Designing a minibinder against ribosomal protein bS6

An exposed β-sheet poses an awkward chemical problem: oily and charged side chains lie side by side, and a partner must make up for the water it displaces from the polar ones. Here a 63-residue helical minibinder faced such a surface on the bacterial small ribosomal subunit protein bS6. All structures and binding effects were computed, not measured, and may be mistaken.

Target sequence: MSLYRATFALRPELEEEEKNSTVKEVQDFVVSQNGKIENVESGIQKFAFEVDKTNKGFFVSIIFEVDASKVDGIHQFLIKKRDIIRAMLTRQEIHLKNKDKGGKKDERIESGSPDRESRPRS

Starting binder: QSRFMRMLQRDFNEAKRKKATIALVRRKIERNRRLIRSDEDRADFAFYRMVMRQRIRELEAAQ

In silico complex, binder last:
Amino acid sequence: MSLYRATFALRPELEEEEKNSTVKEVQDFVVSQNGKIENVESGIQKFAFEVDKTNKGFFVSIIFEVDASKVDGIHQFLIKKRDIIRAMLTRQEIHLKNKDKGGKKDERIESGSPDRESRPRS
Amino acid sequence: QSRFMRMLQRDFNEAKRKKATIALVRRKIERNRRLIRSDEDRADFAFYRMVMRQRIRELEAAQ
């Protein structure tokens, strides 16, 4: 199993309860794929420039462990979810602001193989 | 997801995991900035840049 980060943006018109429900659904889906949630971060981020007279967006970042074979399914779940307008799933080597755990980045095949060879058909 | 957003995801995934450097990530950001052709691309890029800046912070912390 490897560590991943999913970062996604929510539709700005969502009410607080809708935002919380969407985040919960993503977490539950990760767990349903035998993943383990390590951390959840959320907040408003400012854009470097205006987008449609709005320079803020609500973003969520979830760090989780899951088998590499499940990653594409989780990515598709995020992309297909109605209230998520943008999503990116990346492999995570370390936690930001960790205590010293003595761990090093893992150089195993997961970090180099399918992600590197996968190409969107665009 | 838009075609531009899928390209951005693929470009990131093709970066060397163990050999990724802050310089490489910054070059990818700049290259993709030049590919913006629409307001939708601009919004996709803003999101991408935020994610890539998170990656830069991770690489800085690993030093």
């Amino acid at each position: 199993m490897s560590l991943y980060r999913a970062t996604f943006a929510l539709r700005p018109e969502l009410e607080e309860e809708e935002k919380n429900s969407t985040v919960k659904e993503v977490q539950d889906f990760v767990v349903s794929q035998n993943g383990k949630i390590e951390n959840v971060e959320s907040g408003i981020q400012k854009f470097a420039f205006e987008v449609d007279k709005t320079n803020k967006g609500f973003f969520v970042s979830i760090i989780f462990e899951v088998d590499a074979s499940k990653v594409d399914g989780i990515h598709q779940f995020l992309i297909k979810k109605r209230d998520i307008i943008r999503a990116m799933l990346t492999r995570q080597e370390i936690h930001l602001k960790n205590k010293d755990k003595g761990g090093k980045k893992d150089e195993r095949i997961e970090s180099g193989s399918p992600d590197r060879e996968s190409r969107p058909r665009s | 997801q838009s075609r531009f957003m899928r390209m951005l995801q693929r470009d990131f995934n093709e970066a060397k995991r163990k050999k990724a450097t802050i310089a490489l990530v910054r070059r990818k950001i700049e290259r993709n900035r030049r590919l913006i052709r629409s307001d939708e691309d601009r919004a996709d890029f803003a999101f991408y840049r935020m994610v890539m800046r998170q990656r830069i912070r991770e690489l800085e912390a690993a030093q």

Each trial mutated the running best, initially the starting binder. Residues belong to the binder unless labelled as the target's.

Trial 1 made A43Y in helix 3, where alanine grazed target V51 and R86. The binder with A43Y was predicted to roughly match the running best, and was set aside. Tyrosine reached target F47, V51, F59 and I85, but the binder shifted and lost contacts elsewhere, perhaps cancelling any gain.

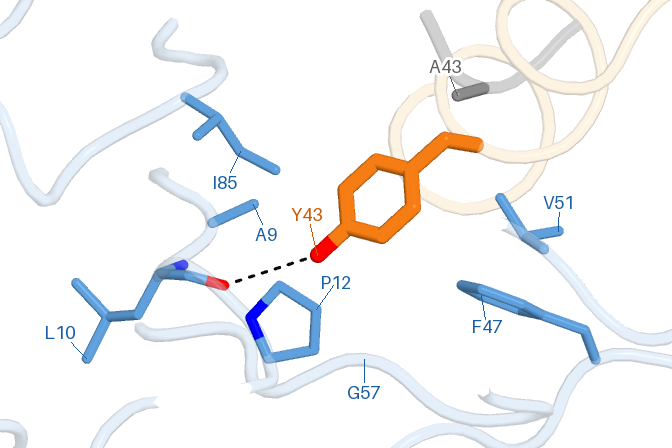
A43Y near target F47, V51 and I85, with the old side chain gray, the new one orange and target residues blue. Dashes in these pictures mark polar contacts in a single prediction; only those that persist from model to model count as bonds in the text.

Trial 2 combined Q1Y/F47M/V51A. Terminal Q1 touched target I79 and hydrogen-bonded to the target A87 backbone. In helix 3, F47 lay against target T7, F8, A9 and R86 through M88, while V51 met target T7 and M88. The variant was expected to bind far less tightly than the running best. No reliable pose emerged, so contacts could not assign the blame.

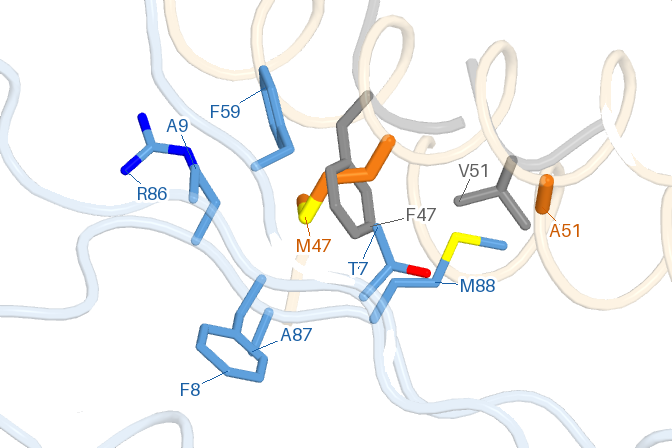
F47M/V51A beside target T7, A9, F59 and M88.

Trial 3 combined L24T/A43K/V51L. L24, in helix 2, had no lasting target contact, A43 grazed target V51 and R86, and binder V51 met target T7 and M88. Given these mutations, the binder was predicted to bind better, and it became the running best. K43 formed a salt bridge with target D52, L51 kept valine's partners, and T24 stayed unengaged. The shifted pose paired E40 with target R86 and brought K16 near target R5. Charge pairing or fuller packing may have helped, but no mutation was isolated.

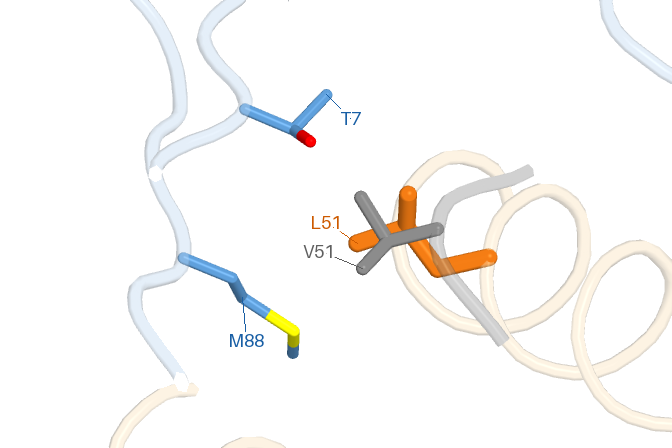
V51L against target T7 and M88.

Trial 4 made K16M in helix 1, where lysine touched target T90 close to the positive target R5. The variant probably bound better, according to the prediction, and was carried forward. Methionine kept the target T90 contact, and E58 regained a salt bridge with target R5. Removing repulsion while preserving a long side chain likely explained the gain.

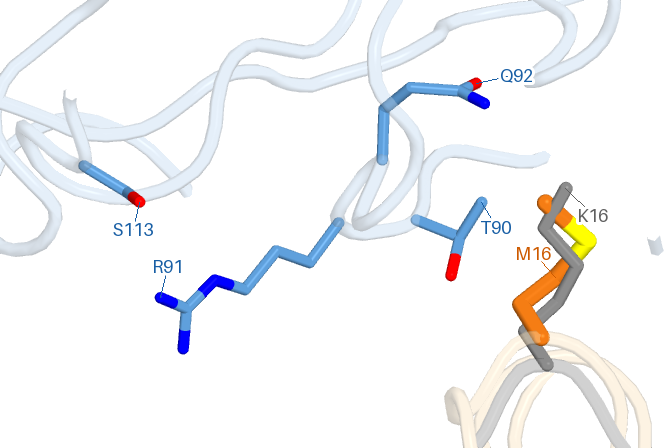
K16M near target T90, R91 and Q92.

Trial 5 made Q1W, replacing the glutamine resting on target I79. Modeling suggested that the binder lost much of its affinity. Tryptophan touched both target H75 and I79, but the pose moved. The added contact did not explain the loss, though the bulky ring may have disturbed the fit.

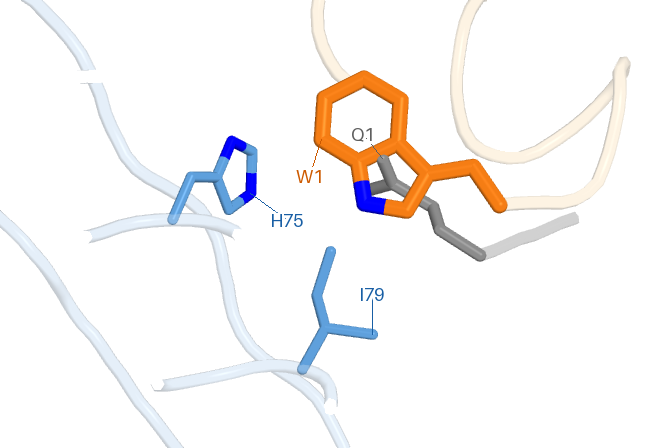
Q1W beside target H75 and I79, with the old binder overlaid on the new pose.

Trial 6 made Q1G at the same contact with target I79. The binder with Q1G was predicted to underperform the running best. Glycine scarcely reached that isoleucine. Together with the tryptophan result, this suggested that a medium-sized side chain suited the terminus.

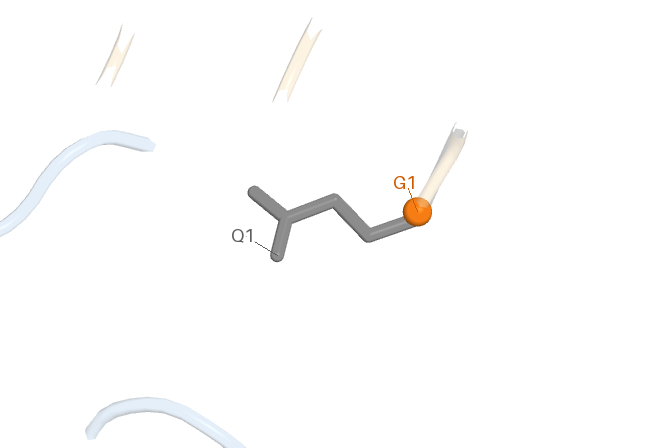
Q1G, with the old binder overlaid on the new pose and no target residue near enough to draw.

Trial 7 made F12Y in helix 1, where phenylalanine covered target M88 and T90. Taken alone, this mutation was expected to tighten binding, and it joined the running best. Tyrosine kept both contacts, and N13 now touched target P114. The hydroxyl may have suited a partly polar environment, although it formed no evident hydrogen bond with the target.

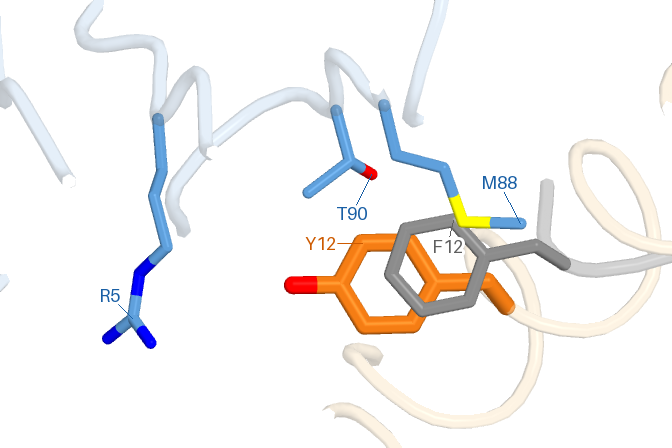
F12Y among target R5, M88 and T90.

Trial 8 made Q9N in helix 1. Glutamine touched target H75 and M88 and hydrogen-bonded to the target L89 backbone. Given Q9N, the binder was predicted to bind worse. Asparagine kept the hydrogen bond but lost target H75 as the pose shifted. Being one carbon shorter, it probably could not reach all the same partners.

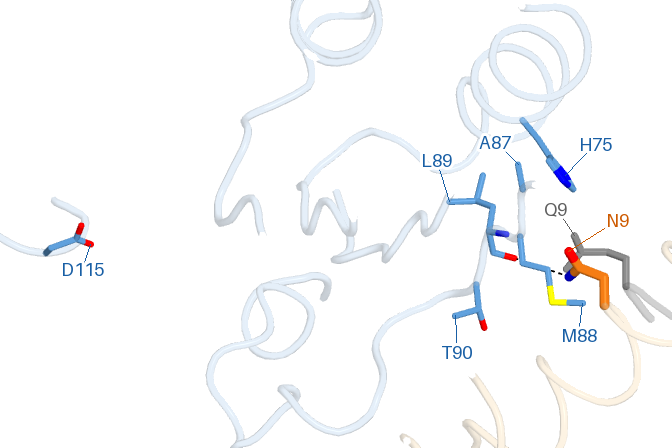
Q9N near target H75, M88 and L89.

Trial 9 made F47Y, altering the ring seated among target T7, A9, F59, R86, A87 and M88. By the prediction, the variant probably bound far worse. Tyrosine kept those neighbours and hydrogen-bonded to the target T7 backbone, but the binder moved. Fitting a hydroxyl into this snug site and stripping away its water may have cost more than the bond repaid.

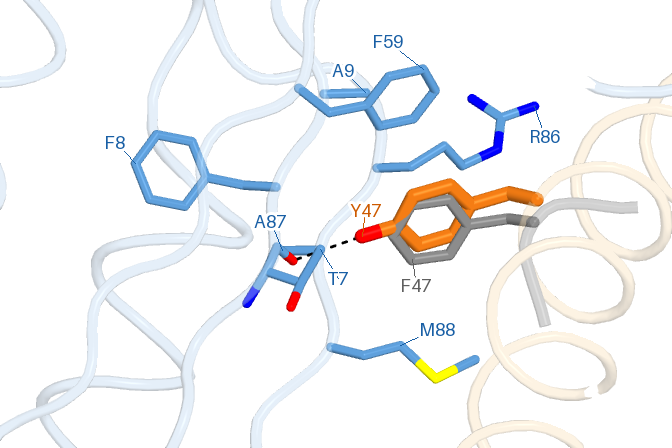
F47Y among target T7, A9, F59 and M88.

Trial 10 made Q54M in helix 3, where glutamine only brushed target R5. Modeling suggested that the binder retained about the same affinity, and the running best stood. Methionine found no stable partner, consistent with a position that contributed little.

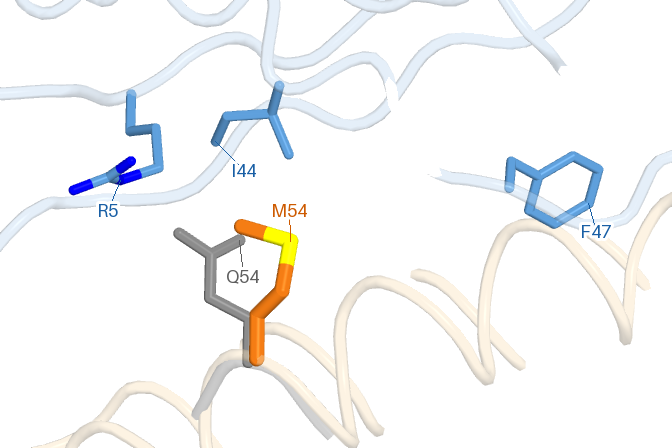
Q54M near target R5, I44 and F47.

Trial 11 made E58K in helix 3, reversing a charge that had paired with target R5. The binder with E58K was computed to underperform the running best. Lysine made no lasting target contact. The lost salt bridge was the likely cause, possibly compounded by repulsion from the arginine.

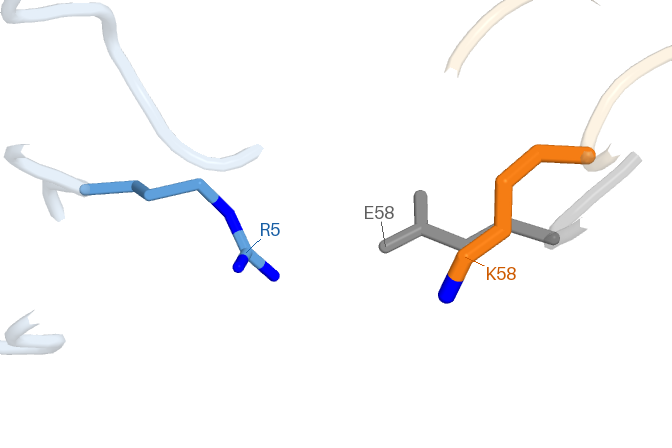
E58K beside target R5.

Trial 12 combined E40Y/L51A/Q54A along helix 3. E40 had paired with target R86, L51 had met target T7 and M88, and Q54 had brushed target R5. The variant was expected to bind far less tightly than the running best. Y40 merely skimmed target R86, A51 hardly reached target F59 and M88, and A54 had no partner. Losing both a salt bridge and nonpolar packing plausibly hurt, but their shares could not be separated.

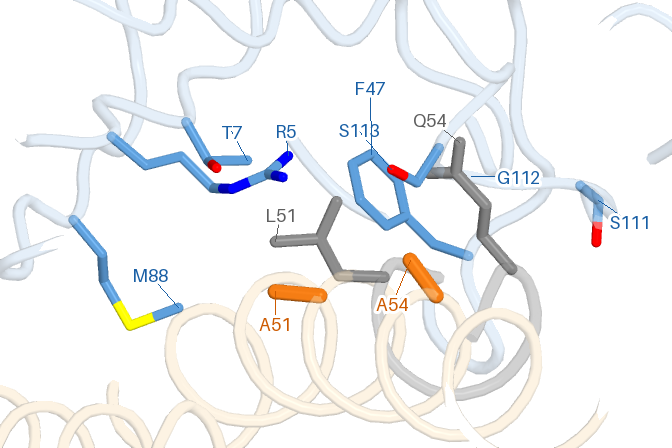
L51A/Q54A near target R5, T7 and M88.

Trial 13 combined R17N/Y48I/Q54M. Loop residue R17 formed a salt bridge with target E93, hydrogen-bonded to the target R91 backbone and touched target P114. In helix 3, Y48 leaned on target M88 and Q54 brushed target R5. Given these mutations, the binder was predicted to bind far worse. It could not be placed with confidence. Since Q54M alone had been tolerated, suspicion fell on R17N, Y48I or both.

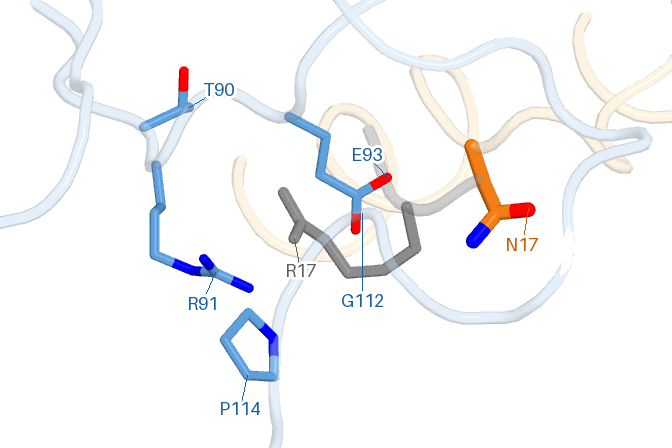
R17N near target R91, E93 and P114.

Trial 14 combined Y12S/E40I/L51V. Y12 had covered target M88 and T90, E40 had paired with target R86, and L51 had met target T7 and M88. The modelled variant probably bound worse. Valine kept leucine's partners, but serine only skimmed the strand and isoleucine made no lasting contact. The missing ring and salt bridge were plausible causes, though neither was tested alone.

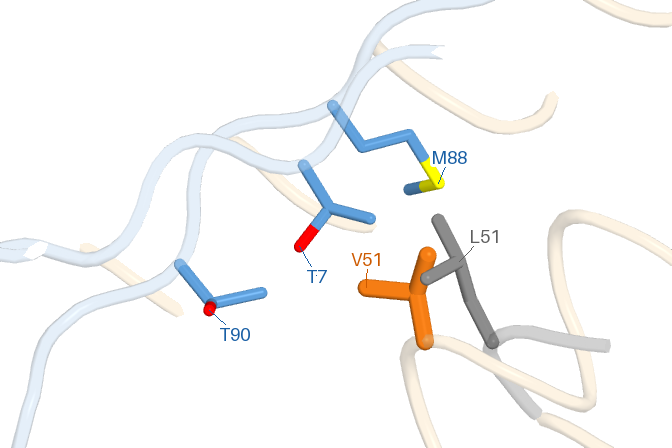
L51V beside target T7, M88 and T90.

Trial 15 made F47M, replacing the ring lodged among target T7, A9, F59 and R86 through M88. Modeling suggested that the binder lost a great deal of affinity. Methionine touched target F8 but no longer reached target A9 or M88. A flexible chain apparently could not fill the space as a flat ring did, which may also have contributed in trial 2.

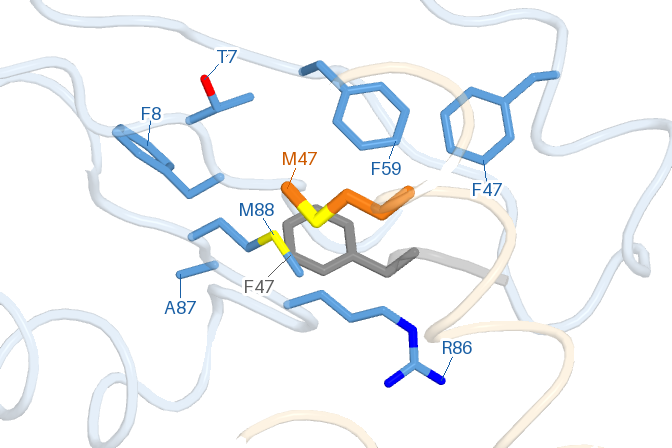
F47M in the binder among target T7, F8, F59 and M88.

Trial 16 made M50F in helix 3, where methionine lay against target F47 and F59. The binder with M50F was predicted to roughly match the running best, and was not kept. Phenylalanine held on to target F59 and exchanged target F47 for target Q45, apparently an even trade.

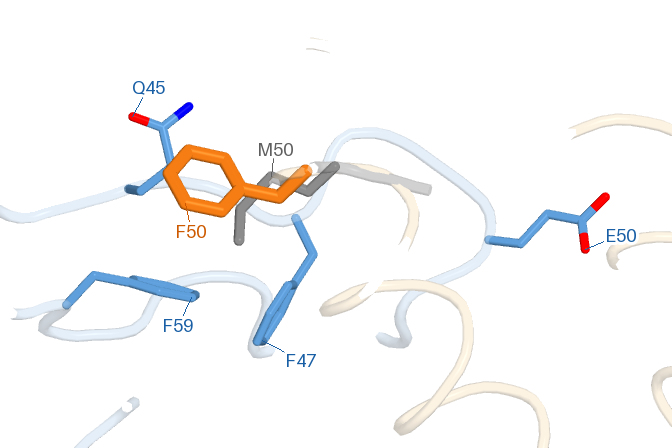
M50F near target Q45, F47 and F59.

The overall best design carried F12Y/K16M/L24T/A43K/V51L. It was predicted to bind far better than the starting binder, with a confidently modelled interface.

Final binder: QSRFMRMLQRDYNEAMRKKATIATVRRKIERNRRLIRSDEDRKDFAFYRMLMRQRIRELEAAQ

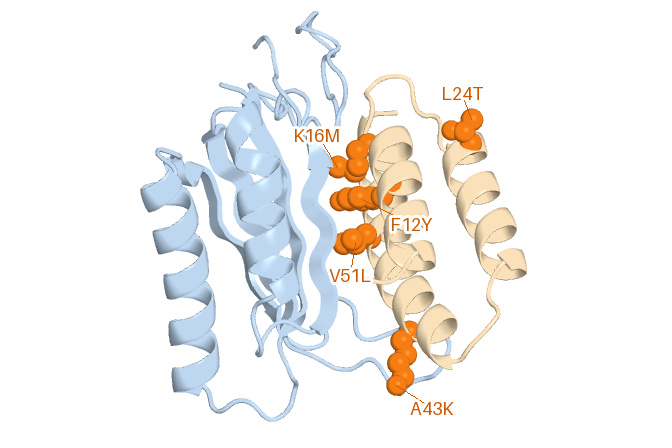
The final complex, with the target pale blue, the binder pale orange and side chains that differ from the start as orange spheres.

The predictions favored a binder that covered the target strands around T7, M88 and T90. The clearest preference was phenylalanine at binder position 47, where both an added hydroxyl and a flexible replacement were costly. Around it, they favored tyrosine at 12, glutamine at 1 and 9, and uncharged methionine over lysine at 16. L51 and Y48 also met target M88, although their value was inferred only from combined mutations. Positions 50 and 54 each tolerated a nonpolar substitution.

At the rim, the predictions favored complementary charges: E58 opposite target R5 and, less certainly, E40 opposite target R86 and R17 opposite target E93. They disfavored positive charge near target R5, very large or absent side chains at position 1, and shortening the side chains that reached the sheet.